# Reading a minibinder interface on a multi-ubiquitin domain protein

The target is a multi-ubiquitin domain-containing protein from Flavobacteriales, or possibly just one domain of it.

Target sequence: MGKFIFKVNRQKFESVSAIITGKEILEKADLLPVEDYELLIKVNEKGFEPVQLDEEINLKGAGIEGFFAKPYKKLIIYVDDEPVEVDECFLTPNEILTASGKNASGFYLKQISGHREISYKNDREHKVAIKNGLKFSSCKLEPTTVS

Starting minibinder, 94 residues: SQAALEAADARGTAEDNAFFANLDKLLSKAEELSLEQLLELLAMAQRFKEELKARVLRLGYWTRAAKSNHHKFNINIFVLQVTIKQKKKQLAAQ

A model of the two together, with the target as the first chain:
């Protein structure tokens, strides 16, 4: 039982199957709903070609250089209930804070999903897959105690 | 004249196609490019995109080739931005 490595926007992902669809590539990268994203493949020093959602790709195929995903339209996320337009599929919490106008050195980010919160206080470089409607809050960092 | 504008548009399209062919090969080995080289390519792509839009404005309409190349500029600018971000991250980790 092997695993097959592929890249989306130069980040590594794994598949247990050599055959993967465009939809499955986007799902594995957590880019949802898959219809919001254009998926492209680069092969054999050629340009970028679209990958349809139902198109099957053999990851063992020679010359596959990688995949790139781009939102069809700017994505809108919310930081402290304020809309923030972003044009990237992956952003770190620091990058999200900066995009919202906050100084990342003075704040940390929480992600709000229904009744749950995910704190990125100790995971500031986590690459968050950006989807329309994601909700975040900025939180002040406590002053550091000098010892 | 209209004929002169169409000739200028055809020359610009040929230049854009040559740029894409070269960029396609460079991006196949993007890890071999320096940050400075990537930034230069991004600036070139952005400038050529603006020149395409200027040619369309002078011609008065979007040809099929111009629409296609405008889309290709958007894709390549995006890929360059992703590549630059990754390169900066790699350099910061050294």

The target's site includes hydrophobic side chains (Leu40, Phe48, Phe68), acidic ones (Glu38, Glu65, Glu88, Glu95) and basic ones (Arg10, Lys42, Lys127), spread mostly over strands and loops. The binder meets it with helices 1 and 3.

All structures and binding effects here come from computer prediction, not laboratory measurement. Each mutant is compared with the reference, the best design up to that point. Mutations are always in the binder.

## 1. I75V, F78Y, V79N and T83I

On helix 3, Ile75 touches the target's Leu40 and Phe48, Phe78 its Ala69 and Lys70, and Val79 its Phe48 and Phe68. Thr83 hydrogen-bonds to the target's Arg10. Could these mutations boost binding?

Prediction: No, they likely reduce it sharply.

The mutant cannot be placed reliably on the target. Polar asparagine between aromatic rings and the loss of threonine's hydroxyl are plausible costs, but neither is tested alone.

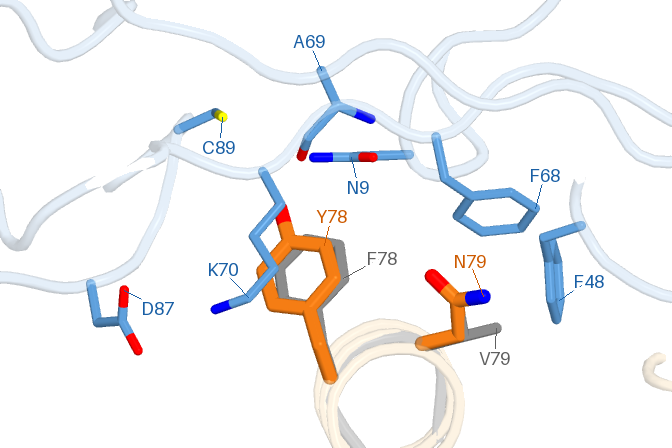
F78Y and V79N overlaid on the reference pose near the target's Phe48, Phe68, Ala69 and Lys70, with old side chains gray, new ones orange and target residues blue. In every panel, a dashed line is a polar contact in that particular model; the text goes by what most predictions agree on, which may be fewer bonds.

## 2. I75T

Ile75 rests against the target's Leu40 and Phe48. Does a smaller, more polar threonine leave binding unchanged?

Prediction: No, binding goes up.

Thr75 keeps Phe48 but loses Leu40, while the binder's Gln86 gains a hydrogen bond to the target's Lys127. That distant bond may offset the lost packing. This mutant becomes the reference.

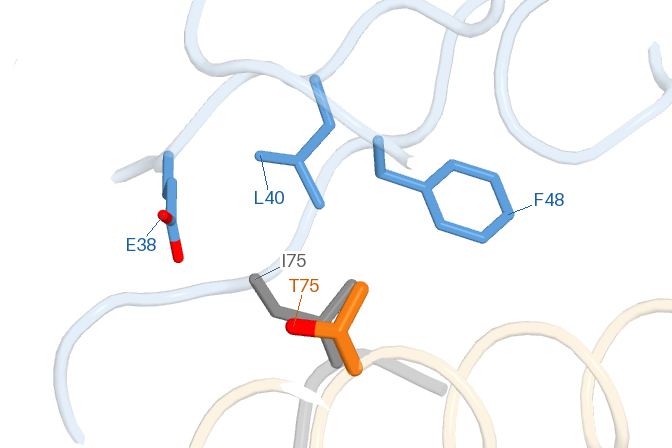
I75T beside the target's Glu38, Leu40 and Phe48.

## 3. F78Y, T83S, K85Q and K89N

Phe78 now touches the target's Phe68, Ala69 and Lys70, and Thr83 its Arg10. Lys85 forms salt bridges with the target's Glu88 and Glu95 and a hydrogen bond to its Phe90 backbone. Lys89 sits near the like-charged target Lys127. What do these mutations do to affinity?

Prediction: They reduce it.

Tyr78 hydrogen-bonds to the Ala69 backbone, and Ser83 keeps the bond to Arg10. However, Gln85 and Asn89 make no lasting contact, and Gln86 lets go of Lys127. Losing the Lys85 network is a likely cost, though it is not isolated.

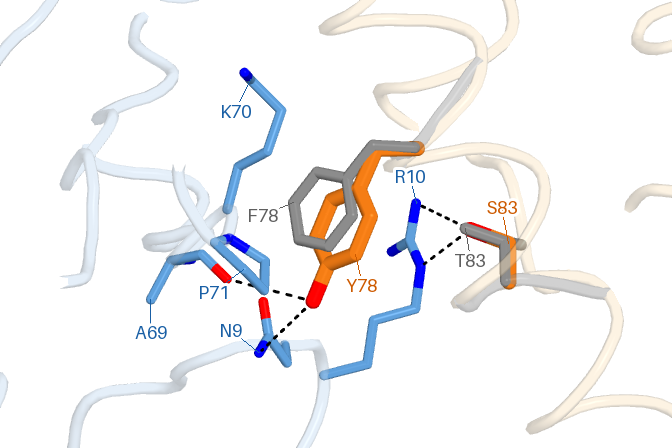
F78Y and T83S near the target's Arg10, Ala69, Lys70 and Pro71, with the old binder overlaid on the new pose.

## 4. S28A, A30L, F78L and V79T

Ser28 on helix 1 hydrogen-bonds to the target's Lys42 and Glu65, while Ala30, in a loop, grazes its Arg10. Phe78 and Val79 cover the target's Phe48 and Phe68-to-Lys70 stretch. Could this set strengthen binding?

Prediction: No, it likely weakens it greatly.

No dependable binding pose emerges. Removing a hydroxyl at 28 and hydrophobic surface at 78 and 79 may all contribute.

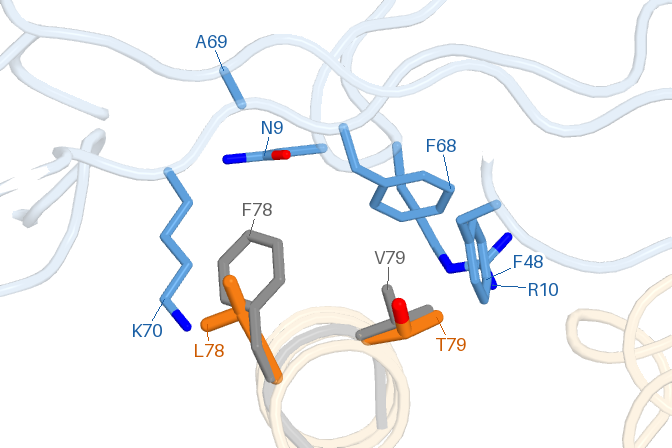
F78L and V79T overlaid on the reference pose near the target's Phe48, Phe68, Ala69 and Lys70.

## 5. K85R

Lys85 on helix 3 engages the target's Glu88, Glu95 and Phe90 backbone. Does arginine, also positive, leave binding unchanged?

Prediction: No, binding drops steeply.

Arg85 keeps all those interactions and also leans against Glu88, so the contacts do not explain the drop. Its broader tip may fit less comfortably.

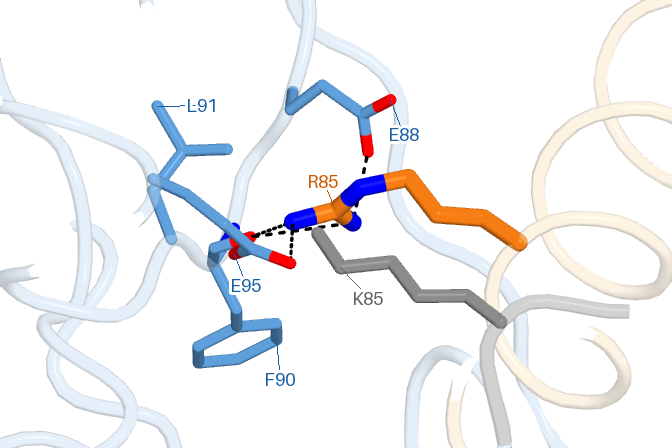
K85R among the target's Glu88, Phe90, Leu91 and Glu95.

## 6. K85Y

This mutation puts an aromatic ring where Lys85 pairs with the target's Glu88 and Glu95. What does that do to affinity?

Prediction: It lowers it greatly.

The complex has no trustworthy pose. Bulky, neutral tyrosine cannot form salt bridges, which probably leaves the glutamates without a partner.

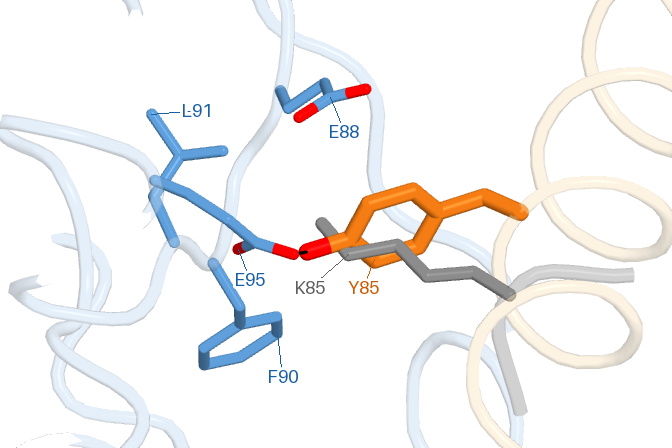
K85Y with the target's Glu88, Phe90, Leu91 and Glu95.

## 7. N76D

Asn76 on helix 3 only brushes the target's Phe48. Could aspartate improve binding?

Prediction: No, binding likely falls a long way.

Asp76 makes the same faint contact, and the binder's Lys85 and Lys89 even gain interactions with the target's Glu95. The contacts do not account for the result, though a negative charge beside a hydrophobic ring could be costly.

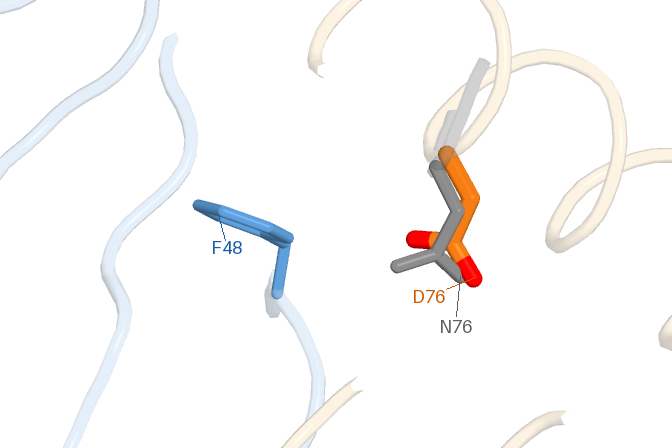
N76D next to the target's Phe48.

## 8. T75F, N76M, V82N and Q86T

Along helix 3, Thr75 and Asn76 face the target's Phe48, Val82 touches its Asn9 and Phe68, and Gln86 reaches its Arg10 and Lys127. Do these mutations leave binding unchanged?

Prediction: No, it goes far down.

The mutant's position on the target is uncertain. Crowding near Phe48 or added polarity at 82 could be responsible, but the effects cannot be separated.

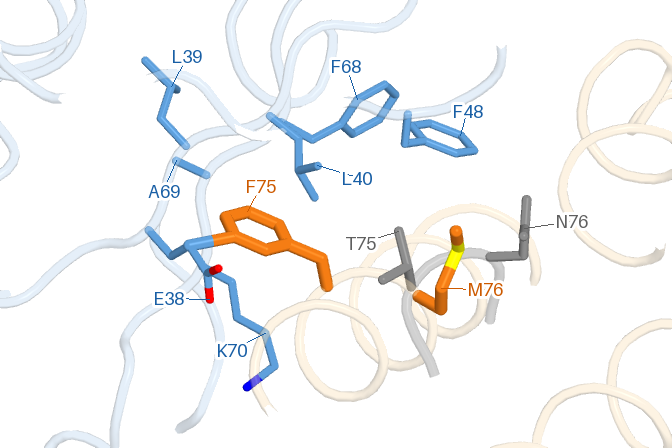
T75F and N76M near the target's Leu40, Phe48 and Phe68.

## 9. L27Y

Leu27 on helix 1 lies against the target's Phe48. What does tyrosine here do to affinity?

Prediction: It reduces it.

Tyr27 reaches further, adding the target's Arg10, Lys42, Glu65 and Phe68. Meanwhile, the binder's Ser28 loses its hydrogen bond to Lys42 and its contact with Glu45. The ring seems to gain its contacts at a neighbor's expense.

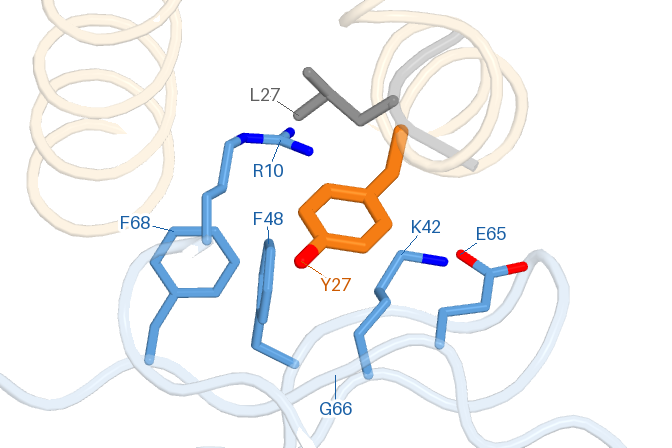
L27Y among the target's Arg10, Lys42, Phe48, Glu65 and Phe68.

## 10. S28V

Ser28 hydrogen-bonds to the target's Lys42 and Glu65 and touches its Glu45. Could valine tighten binding?

Prediction: No, it likely loosens it.

Val28 touches the target's Asn44 and Glu45 but has no hydroxyl. The lost hydrogen bonds probably matter more than the added packing.

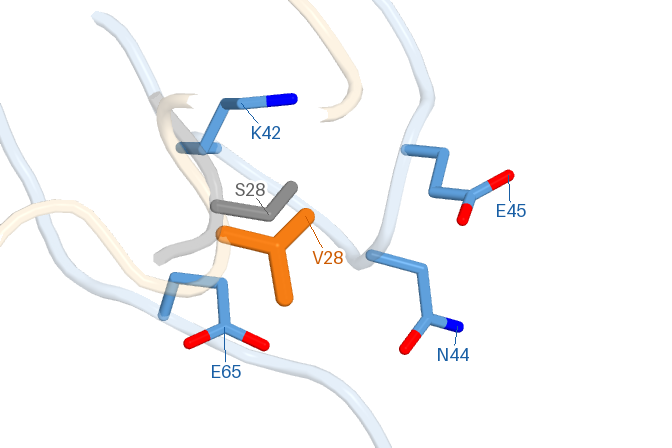
S28V beside the target's Lys42, Asn44, Glu45 and Glu65.

## 11. D24Y

Asp24 on helix 1 touches the target's Lys46 and makes backbone-involving hydrogen bonds with its Lys42 and Gly47. Does tyrosine leave binding unchanged?

Prediction: No, binding rises.

Tyr24 gives up the Gly47 bond, keeps the Lys42 bond and lies across Lys42, Lys46, Gly47 and Phe48. The binder's Asn76 also settles against Phe48. Broader coverage of this target loop probably explains the gain, and the mutant becomes the reference.

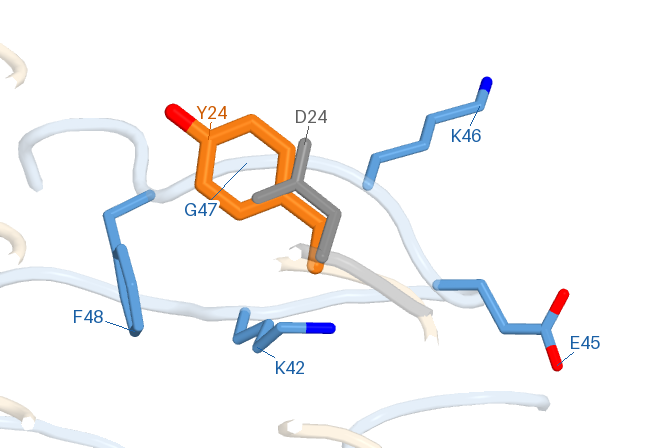
D24Y with the target's Lys42, Lys46, Gly47 and Phe48.

## 12. L27M, F78I, V82L and K85I

Leu27 touches the target's Phe48, Phe78 its Ala69 and Lys70, and Val82 its Asn9 and Phe68. Lys85 pairs with the target's Glu88 and Glu95. What do these hydrophobic replacements do to affinity?

Prediction: They cut it sharply.

No reliable pose is found. Removing the charge at 85 is a plausible cause, but the other mutations may contribute.

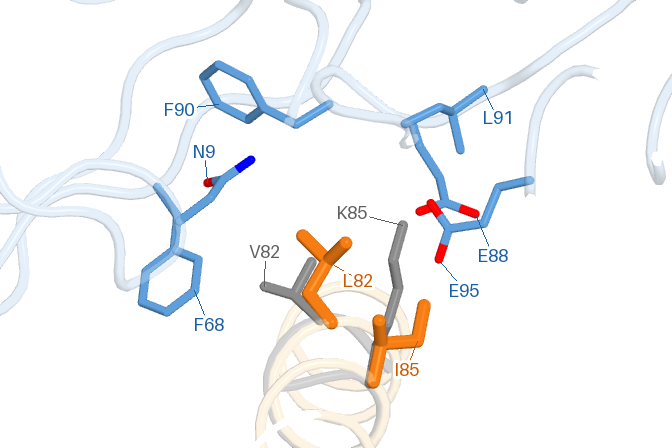
K85I and V82L overlaid on the reference pose near the target's Asn9, Phe68, Glu88 and Glu95.

## 13. E15R, H71K, T75I and Q86H

Glu15 on helix 1 has no lasting target contact. On helix 3, His71 skims the target's Glu38, Thr75 touches its Phe48, and Gln86 hydrogen-bonds to its Lys127. Could these mutations boost binding?

Prediction: Yes, they likely do.

Lys71 forms a salt bridge with Glu38, Ile75 regains Leu40, and His86 trades the Lys127 bond for contact with Arg10. Arg15 remains unengaged. The new charge pair is an appealing explanation, but credit belongs to the set, which is carried into the reference.

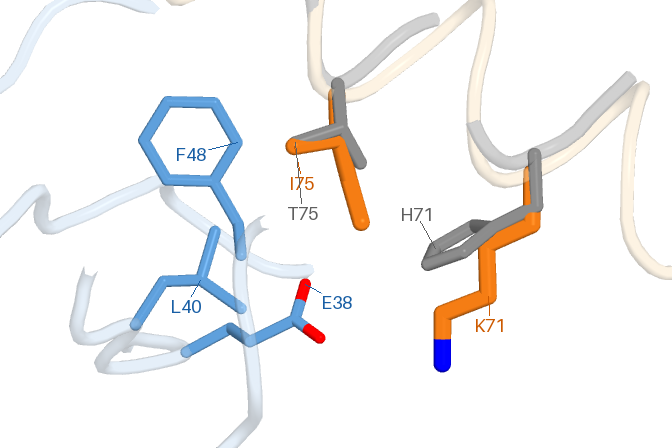
T75I and H71K beside the target's Glu38, Leu40 and Phe48.

## 14. V82F

Val82 sits against the target's Asn9 and Phe68. Does the larger phenylalanine leave binding unchanged?

Prediction: No, binding falls sharply.

Phe82 adds the target's Arg10, and helix 1 picks up contacts, including a salt bridge from Glu31 to Arg10. But the binder's Tyr24 and Asn76 both lose Phe48, suggesting that the ring shifts the whole binder.

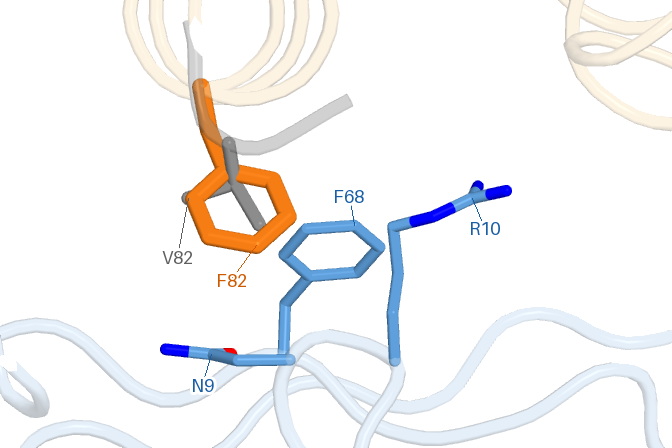
V82F near the target's Asn9, Arg10 and Phe68.

## 15. S28D

Ser28 hydrogen-bonds to both the target's positive Lys42 and its negative Glu65. What does aspartate do to affinity?

Prediction: It lowers it.

Asp28 forms a salt bridge with Lys42 and a hydrogen bond to the target's Glu45 backbone, but sits close to Glu65. The binder's Phe78 also loses the target's Pro71. Repulsion from Glu65 may outweigh the gains, whereas neutral serine suits both partners.

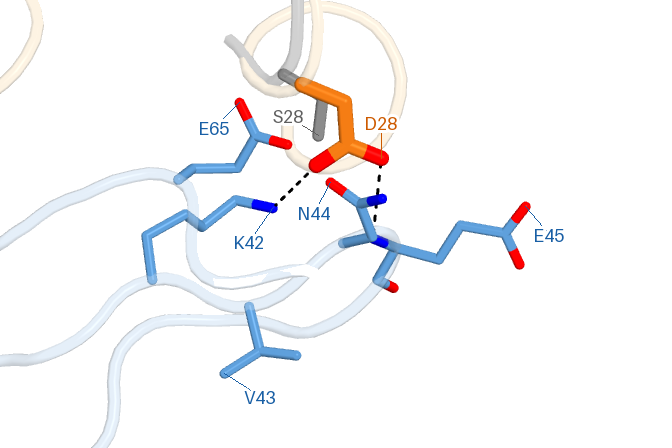
S28D with the target's Lys42, Asn44, Glu45 and Glu65.

## 16. F78N

Phe78 spans the target's Ala69, Lys70 and Pro71. Could asparagine strengthen binding?

Prediction: No, it likely weakens it greatly.

Asn78 retains only Lys70. A short polar side chain probably cannot replace the ring's broad nonpolar face.

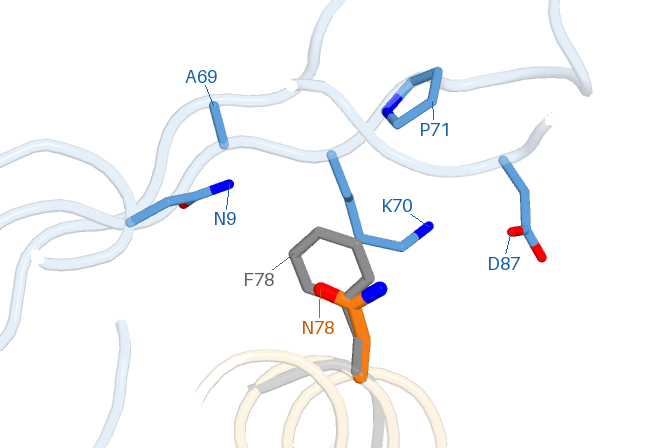
F78N beside the target's Ala69, Lys70 and Pro71.

## What this target wants from a binder

The best design is mutant 13, predicted to bind far better than the start, with a confidently modelled interface. It carries E15R, D24Y, H71K and Q86H, with position 75 back to isoleucine.

Final sequence: SQAALEAADARGTARDNAFFANLYKLLSKAEELSLEQLLELLAMAQRFKEELKARVLRLGYWTRAAKSNHKKFNINIFVLQVTIKHKKKQLAAQ

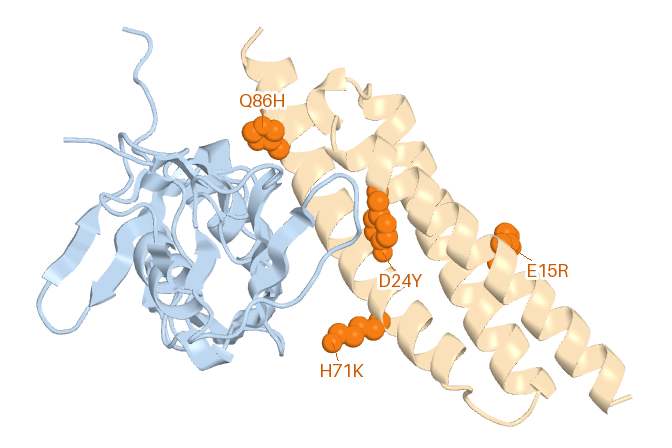
The final complex, with the target pale blue, the binder pale orange and side chains that differ from the start as orange spheres.

The predictions favor a hydrophobic center, with the binder's Tyr24, Leu27, Ile75 and Val79 around the target's Phe48, although threonine also serves at 75. Beside it, they favor an aromatic Phe78 over the target's Ala69 to Pro71 and a compact Val82 against its Asn9 and Phe68.

Around that center, they favor a small neutral hydroxyl at 28 for the target's Lys42 and Glu65, and specifically lysine at 85 for its Glu88, Glu95 and Phe90 backbone. The best design also pairs Lys71 with the target's Glu38, Lys89 with its Glu95 and Glu125, and Thr83 and His86 with its Arg10, though none of these positions is tested alone.

The predictions argue against large rings at 27 or 82, aspartate at 28 or 76, valine at 28, a small polar residue at 78, and every replacement tried for Lys85, even arginine.